# Fitting a nanobody to a bacterial HIT domain-containing protein

How does a binder cover a greasy patch that has charged groups around it? Burying hydrocarbon is favorable, but stripping water from a charge is costly. This site on a bacterial HIT domain-containing protein poses that problem, with isoleucines and a proline lying among acidic and basic side chains.

Target sequence: MPIDATLPYDDANIFARILRGEIPCTRVYEDDHALAFNDINPQAPHHVLVIPTGRYVSWDDFSANASDAEISGFVRAVGAVARAAGLVEPGYRLLANVGGDAHQEVPHLHVHIFGGRPLGPMLAR

Starting nanobody (VHH): QVQLQESGGGLVQPGGSLRLSCAASGSISSFLGVGWYRQPPGKQREWVATITSGGSTNYADSVKGRFAISRDNAKNTVYLQMNDLKPEDTAVYYCNAFSYSDDSWGQGTQVTVSS

Computed backbone of the complex, before any changes:
């Protein structure tokens, strides 16, 4: 079910549980600003989720309310993950879903990195 | 909607063992994982253990080495083996099946550890 991305942050969401160590995941990058881990249901040969460590429901919440240091750290972490996966030369796709029309399912900002094959055109008709 | 039903609680002496079961009415393998939580008397619910669909496990520090979580996909059931029980383990124990967007809880089973 897509979420209402305008609601306050809910600490019970699955990504908050991952950050607290309650749910194990295959971690591929971690620093003070970001955690990256493999998606358990990958949609491409490389499918990594990158999340900020802060309590931000969506890209909208993050872009409006996060500090300059948090924003810079997160964006640099996304880039570092893609580079470490060897995706720069062949190319990759970044995607963040916001709210219902985009079918956001977890109320914690997450950026998808898809790669490892030709990904096709953006959005089906 | 998956319905979850816990069983196996009861009264046990310190040092004893119990095995809790969490049986699901639907496919538990469609969830990302199952966790056990507990609510001690007068306290907030706290995390105990998690097992993912891939079989990875993690435990709260207070139960490491004493509790073991496992799953049997054929029986659609998750177990919590509790050994070396202490009075501090007294609580209502809940199982929780989680996915990205869904979160199902059982009704709970009482565990009482007392002499």
């Amino acid at each position: 079910m897509p979420i209402d991305a305008t609601l306050p942050y809910d600490d019970a969401n699955i990504f908050a549980r991952i950050l607290r160590g309650e749910i194990p995941c295959t971690r591929v990058y971690e620093d003070d600003h970001a955690l990256a881990f493999n998606d358990i249901n990958p949609q491409a040969p490389h499918h990594v989720l990158v999340i900020p460590t802060g309590r931000y429901v969506s890209w909208d919440d993050f872009s409006a309310n996060a500090s300059d240091a948090e924003i810079s750290g997160f964006v640099r972490a996304v880039g570092a993950v893609a580079r470490a996966a060897g995706l720069v030369e062949p190319g990759y796709r970044l995607l963040a879903n916001v709210g219902g029309d985009a079918h956001q399912e977890v109320p914690h900002l997450h950026v998808h990195i898809f790669g490892g094959r030709p990904l096709g055109p953006m959005l089906a008709r | 909607q998956v319905q979850l039903q816990e069983s196996g609680g009861g009264l046990v002496q310190p040092g004893g063992s119990l095995r809790l079961s969490c049986a699901a009415s639907g496919s538990i393998s469609s969830f990302l994982g199952v966790g056990w939580y507990r609510q001690p008397p007068g306290k907030q619910r706290e995390w105990v253990a998690t097992i993912t669909s891939g079989g990875s496990t993690n435990y709260a520090d207070s139960v490491k080495g004493r509790f073991a979580i496992s799953r049997d996909n054929a029986k659609n059931t998750v177990y919590l083996q509790m050994n070396d029980l202490k009075p501090e383990d007294t609580a209502v124990y809940y199982c929780n099946a989680f996915s990205y967007s869904d979160d199902s809880w059982g009704q709970g089973t009482q565990v009482t550890v007392s002499s």

All structures and outcomes here are computed, with predicted complexes judged at their interface, and none is measured. Numbering is sequential along each chain and follows no antibody scheme. Each round edits the parent, the best nanobody so far.

## Valine 34 to isoleucine, threonine 52 to leucine, serine 99 to threonine

In the binder, Val34 has no steady target contact, Thr52 in CDR2 rests on target Pro24, and Ser99 in CDR3 grazes target Ile14. What does enlarging all three do?

Predicted binding is essentially unchanged, and the parent stays. Leu52 reaches target Ile23 as well as Pro24, while binder Trp47 and Tyr100 gain hydrogen bonds. The contacts do not explain why these additions bring no benefit.

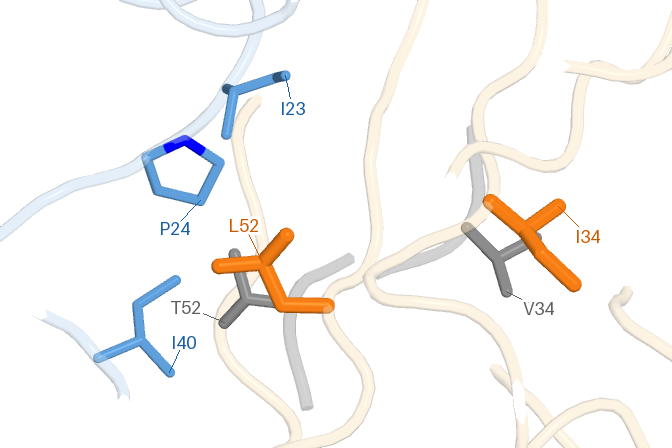
Threonine 52 to leucine and valine 34 to isoleucine, with old side chains gray, new ones orange, and target Ile23, Pro24 and Ile40 blue. Dashes in these pictures mark polar contacts in a single prediction; the text follows the consensus of the predictions, so the two can differ.

## Serine 53 to arginine

Ser53 in CDR2 only brushes target Ile40. Does a long, positive side chain make a difference?

The score hardly moves, and the edit is dropped. Arg53 merely skims target Ile40 and Asn41, probably staying mostly in water.

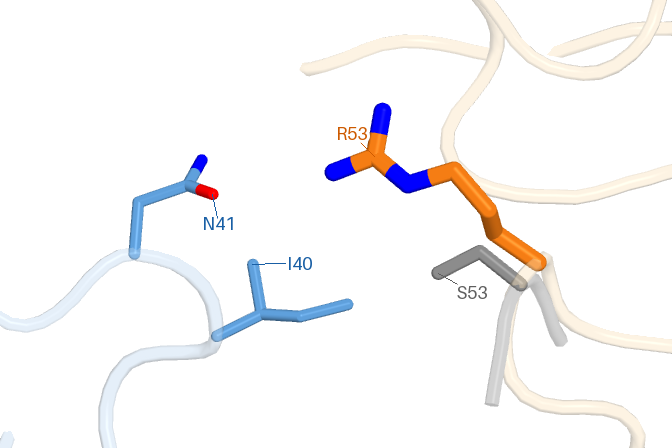
Serine 53 to arginine, with target Ile40 and Asn41.

## Serine 101 to tyrosine

Ser101 in CDR3 lies against target Met1 and Glu105 and hydrogen-bonds to the Met1 backbone. What if its hydroxyl sits on an aromatic ring?

Predicted binding is reduced, so serine stays. Tyr101 keeps Glu105 but loses Met1, probably because its hydroxyl lies too far out to make the backbone bond.

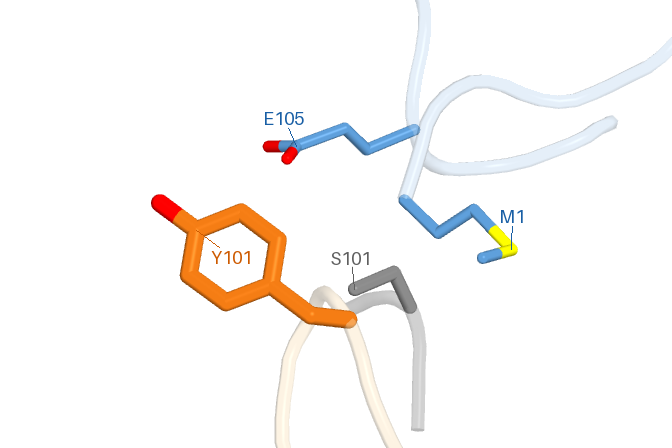
Serine 101 to tyrosine, with target Met1 and Glu105.

## Asparagine 96 to aspartate

Asn96 in CDR3 hydrogen-bonds to target Arg17. How does an acid compare with the amide?

The modelled interface improves, and this design becomes the parent. Asp96 forms a salt bridge with Arg17, and binder Tyr100 gains a hydrogen bond to target Asn41. The likely advantage is a complementary charge added with almost no change of shape.

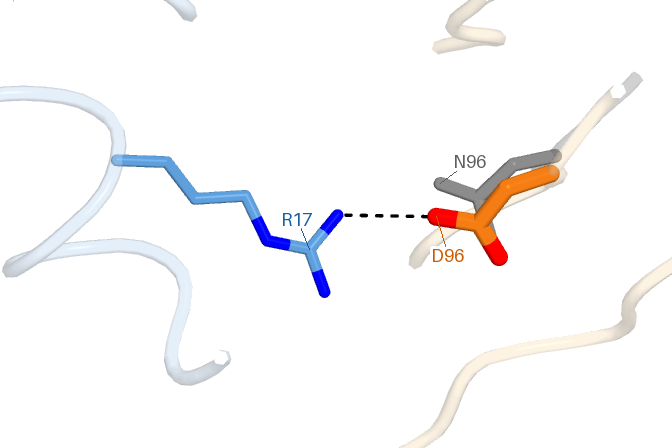
Asparagine 96 to aspartate, with target Arg17.

## Leucine 32 to tyrosine, serine 99 to threonine, tyrosine 100 to arginine

In this parent, Leu32 in CDR1 grazes target Ile14 and Ile40, and Ser99 grazes Ile14. Tyr100 in CDR3 lies against target Ile14, Glu105 and Val106 and hydrogen-bonds to Asn41. What follows from changing all three?

The result is a better predicted binder, and all three edits carry forward. Tyr32 settles against target Ile14, Ile23 and Ile40. Arg100 keeps the old packing and trades the Asn41 bond for a salt bridge with target Asp39, while Thr99 remains peripheral. Fuller hydrophobic coverage and charge pairing may both help, but this round cannot separate them.

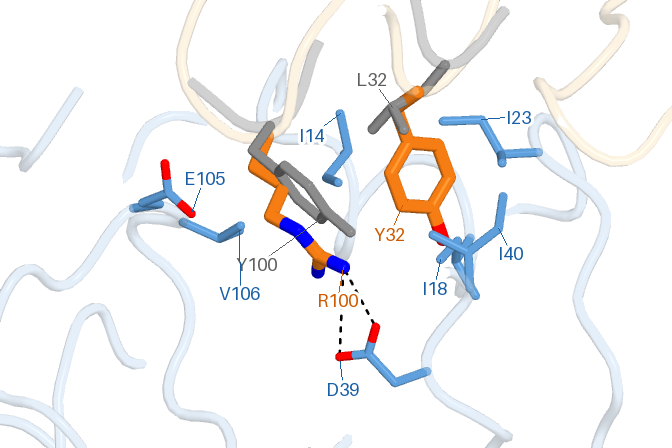
Tyrosine 100 to arginine and leucine 32 to tyrosine, with target residues including Ile14, Ile23, Asp39 and Ile40.

## Threonine 57 to isoleucine

Thr57 in CDR2 makes glancing contact with target Pro24. Does a greasier side chain matter here?

Predicted binding is about the same, and threonine stays. Ile57 also just brushes Pro24, so it probably buries little extra surface.

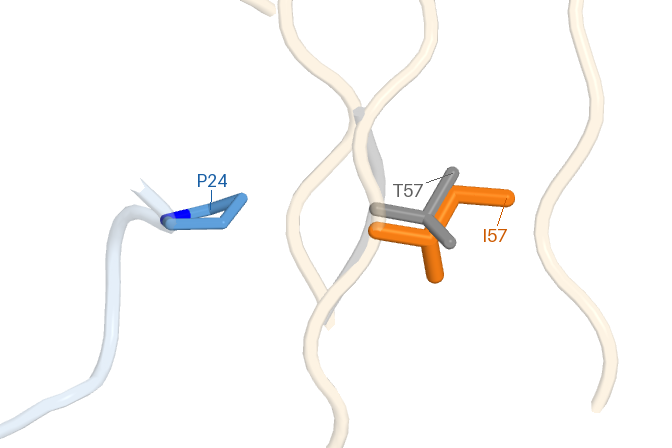
Threonine 57 to isoleucine, with target Pro24.

## Tyrosine 32 to tryptophan, threonine 57 to alanine, aspartate 96 to asparagine

Binder Tyr32 covers target Ile14, Ile23 and Ile40, Thr57 skims target Pro24, and Asp96 pairs with target Arg17. How do a larger ring, a shorter side chain and a neutral amide fare together?

The calculation disfavors the set, and it is discarded. Trp32 gains target Phe15 and Phe37 but loses Ile23, Ala57 stays marginal, and Asn96 has a hydrogen bond in place of the salt bridge. The earlier single edit at 96 makes the lost charge a likely contributor, leaving tryptophan's own effect unknown.

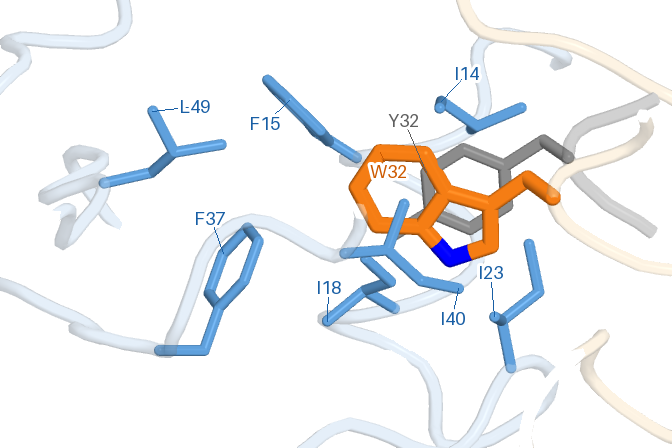
Tyrosine 32 to tryptophan, with target residues including Ile14, Phe15, Ile23, Phe37 and Ile40.

## Serine 53 to arginine, on the current parent

Binder Ser53 still only brushes target Ile40. What does arginine do now that CDR1 and CDR3 have changed?

This time it is inferior by the score, and serine stays. Arg53 lies against Ile40 and hydrogen-bonds to target Asn41, so the contacts do not explain the decline. An edit's effect can evidently depend on its parent.

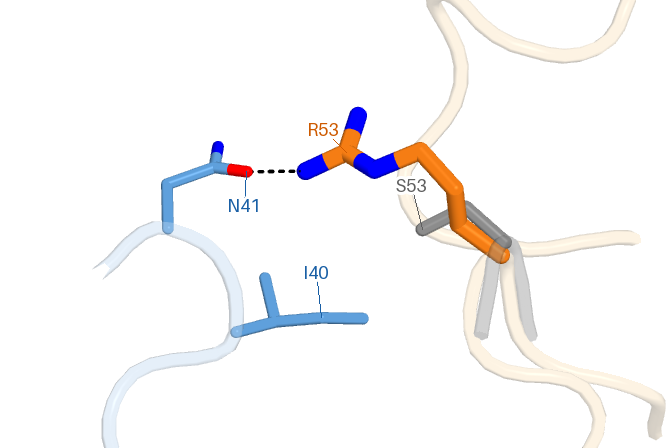
Serine 53 to arginine, with target Ile40 and Asn41.

## Threonine 50 to proline, serine 56 to asparagine, serine 101 to asparagine

Thr50 in CDR2 hydrogen-bonds to the backbone of target Glu22 and touches Ile23 and Pro24. Binder Ser56 also meets Pro24, and Ser101 holds target Met1 and Glu105. What do a proline and two amides bring?

The modelled interface deteriorates sharply, and the parent stands. Pro50 keeps only Pro24, and binder Phe98 loses target Ile14, although Asn56 bonds to target Thr26 and Asn101 to the backbone of Met1 and Glu105. Proline cannot donate a hydrogen bond and may distort the strand, which makes it a plausible but unproven cause.

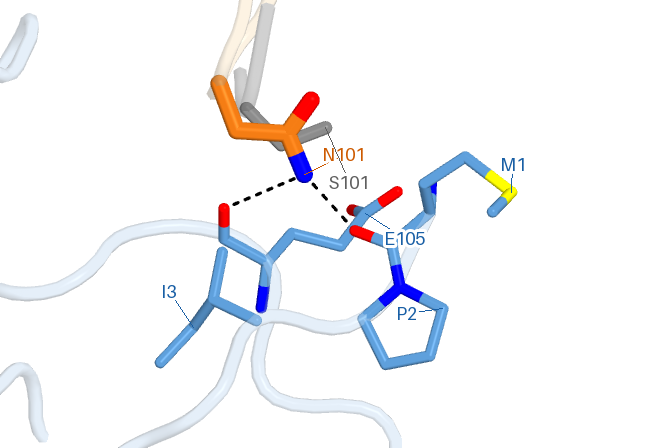
Serine 101 to asparagine, with target Met1, Pro2, Ile3 and Glu105.

## Threonine 52 to isoleucine

Binder Thr52 rests on target Pro24. What happens with a similarly branched side chain made entirely of hydrocarbon?

Predicted binding is improved, and Ile52 joins the parent. It spans target Pro24 and Ile40, though binder Tyr32 gives up target Ile23. Reaching Ile40 may be what counts: leucine, tried earlier alongside other edits, reached Ile23 instead and brought no gain.

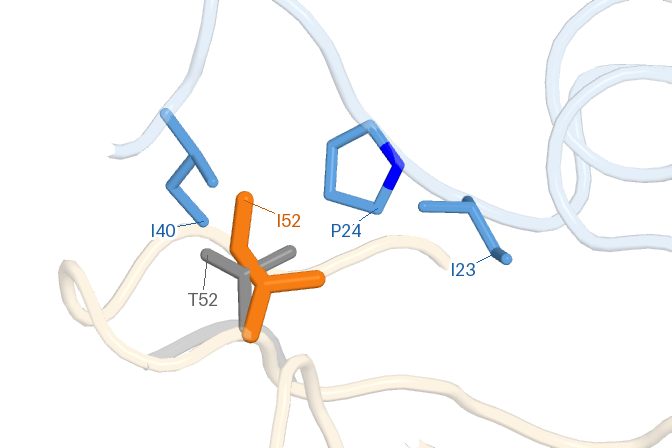
Threonine 52 to isoleucine, with target Ile23, Pro24 and Ile40.

## Phenylalanine 98 to leucine

Phe98 in CDR3 sits against target Ile14 and Ile23. How does a smaller, aliphatic side chain compare?

The variant is a far poorer predicted binder and is dropped. It has no reliably modelled pose, so its contacts cannot be read. Leucine may leave unfilled the space that the ring occupies.

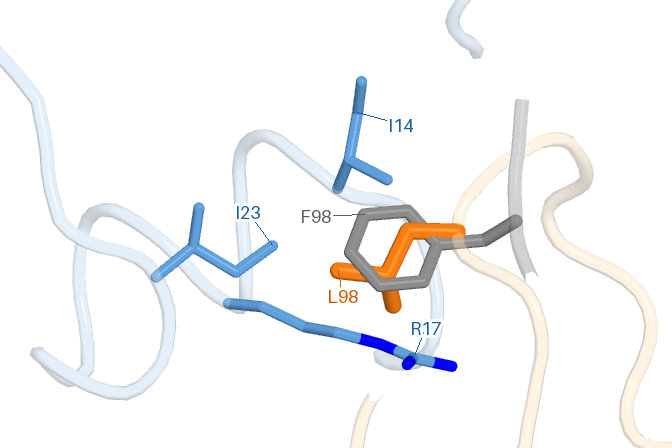
Phenylalanine 98 to leucine, with target Ile14, Arg17 and Ile23.

## Threonine 57 to isoleucine, on the current parent

Binder Thr57 still skims target Pro24. Does isoleucine behave differently with Ile52 in the same loop?

The calculation again shows no real preference, and threonine stays. Ile57 scarcely reaches Pro24, suggesting a position on the fringe of the interface.

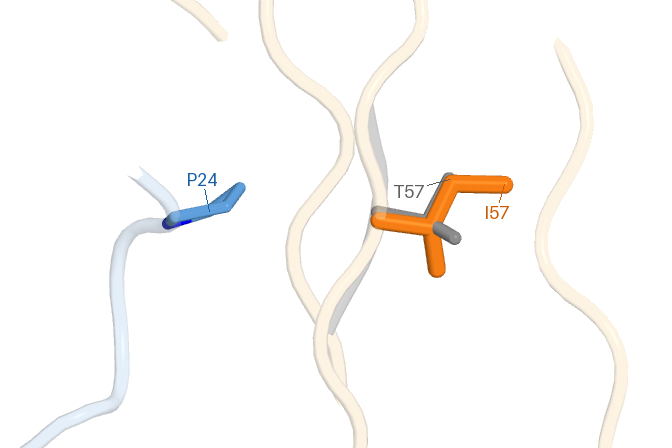
Threonine 57 to isoleucine, with target Pro24.

## Phenylalanine 98 to tryptophan

Binder Phe98 lies across target Ile14 and Ile23. What does a larger aromatic ring do?

Predicted binding is greatly reduced, so phenylalanine stays. Trp98 touches both isoleucines and target Arg17, but binder Thr50 loses its packing against target Ile23 and Pro24, and Ile52 loses target Ile40. The extra bulk probably pushes CDR2 away. With leucine also disfavored, the position appears to need a close fit.

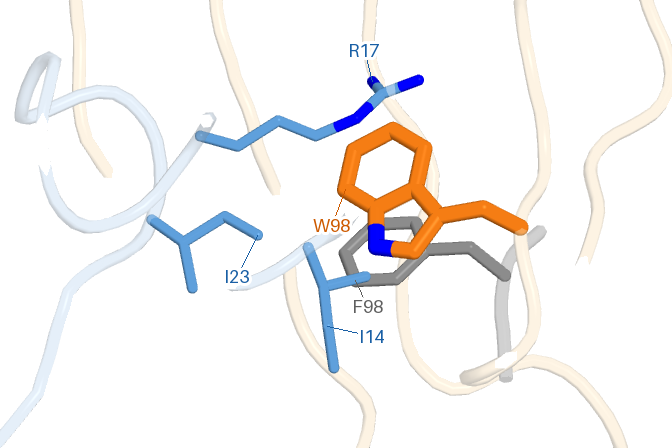
Phenylalanine 98 to tryptophan, with target Ile14, Arg17 and Ile23.

## Aspartate 102 to serine

Asp102 in CDR3 lightly touches target Met1. Does removing its charge matter?

Predicted binding is effectively unchanged, and the parent is kept. Ser102 has no steady target contact, and the acid apparently had no charged partner on the target to lose.

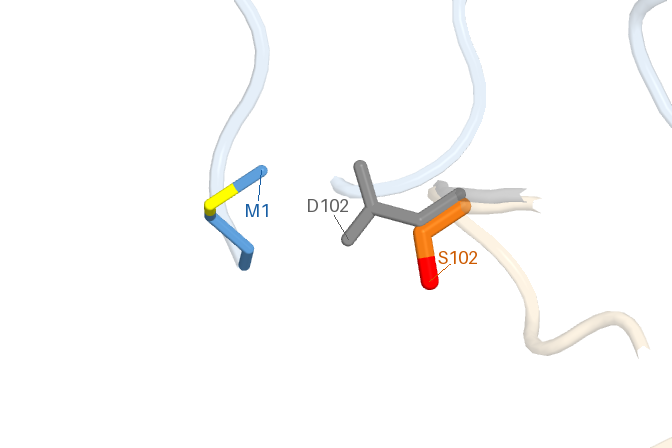
Aspartate 102 to serine, with target Met1.

## Arginine 100 to histidine

Binder Arg100 runs along target Ile14, Glu105 and Val106 and forms a salt bridge with Asp39. How does a compact, mostly neutral ring fare?

It is disfavored by the calculation, and arginine stays. His100 keeps Ile14 and Val106 and adds a backbone-to-backbone hydrogen bond with Ile14, but loses Asp39 and Glu105. Contacts also shift elsewhere, with binder Thr50 losing its packing. The missing salt bridge is probably part of the cost.

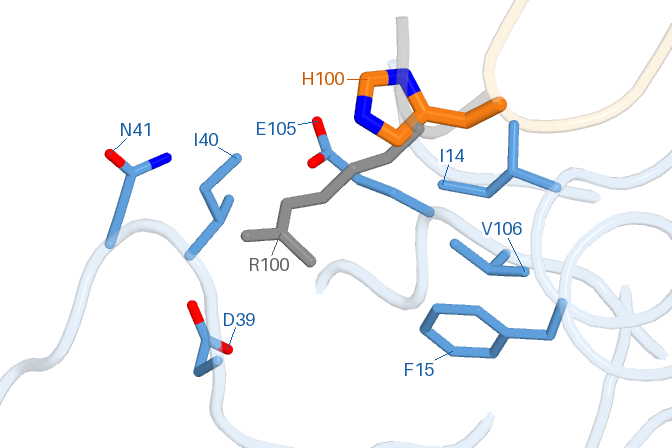
Arginine 100 to histidine, with target residues including Ile14, Asp39, Glu105 and Val106.

## Threonine 99 to alanine, arginine 100 to tryptophan, serine 101 to threonine

Binder Thr99 grazes target Ile14, Arg100 pairs with target Asp39, and Ser101 bonds to the backbone of target Met1. What comes of rewriting this stretch of CDR3?

The design is far inferior by the score and is discarded. Ala99 stays marginal, Trp100 keeps arginine's packing without its salt bridge, and Thr101 loses the Met1 bond. Binder Ile52 also leaves target Ile40. The polar losses echo earlier single edits at 100 and 101 and may add up, though their shares are unknown.

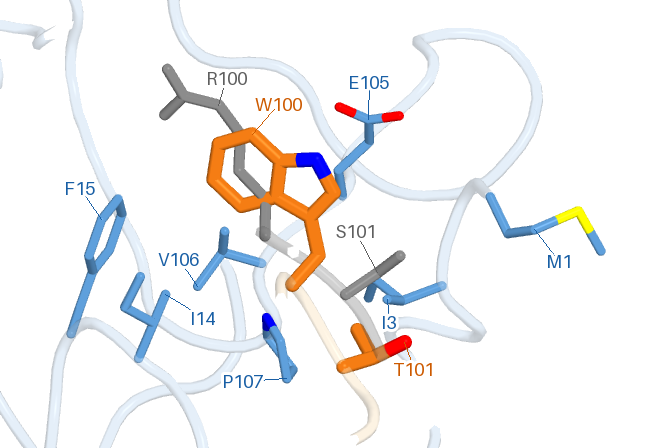
Arginine 100 to tryptophan and serine 101 to threonine, with target residues including Met1, Ile14, Glu105 and Val106.

## Tyrosine 32 to serine

Binder Tyr32 now covers target Ile14 and Ile40. What if the hydroxyl remains without the ring?

The modelled interface deteriorates severely, and tyrosine stays. Ser32 makes no steady target contact, suggesting that the ring's coverage of the isoleucines is what this position contributes.

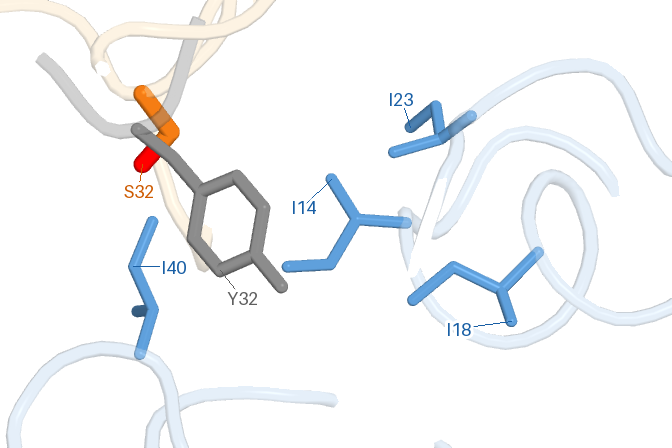
Tyrosine 32 to serine, with target Ile14, Ile18, Ile23 and Ile40.

## What this target asks of a binder

The best design overall is a far better predicted binder than the start, with a confidently modelled interface. It carries leucine 32 to tyrosine, threonine 52 to isoleucine, asparagine 96 to aspartate, serine 99 to threonine and tyrosine 100 to arginine.

Its sequence: QVQLQESGGGLVQPGGSLRLSCAASGSISSFYGVGWYRQPPGKQREWVATIISGGSTNYADSVKGRFAISRDNAKNTVYLQMNDLKPEDTAVYYCDAFTRSDDSWGQGTQVTVSS

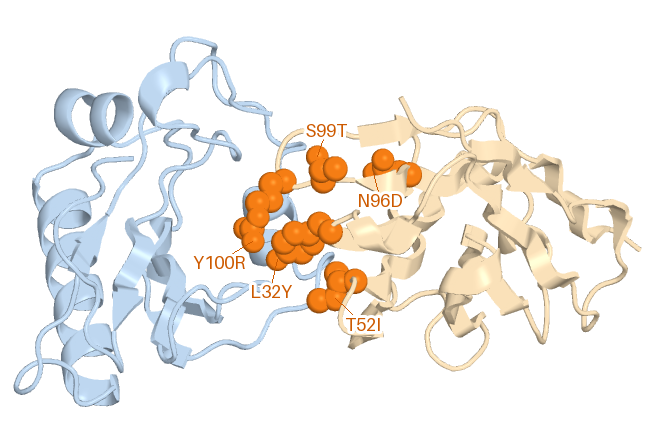
The whole final complex, with the target pale blue, the binder pale orange, and side chains that differ from the start as orange spheres.

The predictions favor closely fitted hydrophobic cover for target Ile14, Ile23, Pro24 and Ile40, supplied by a tyrosine ring at binder position 32, isoleucine at 52 and phenylalanine at 98. Around that core they favor complementary charges: binder Asp96 joins Asp103 at target Arg17, and binder Arg100 reaches target Asp39. The favored design also keeps small polar residues that bond to the target's backbone, namely Thr50, Ser101 and the untested Asn58.

The calculations argue against shrinking or enlarging Phe98, removing the ring at 32, giving up either added salt bridge, adding bulk at 101 or placing arginine at 53. Proline at 50 is suspect, though never tested alone. The edits tried singly at the peripheral positions 57 and 102 leave predicted binding about where it is.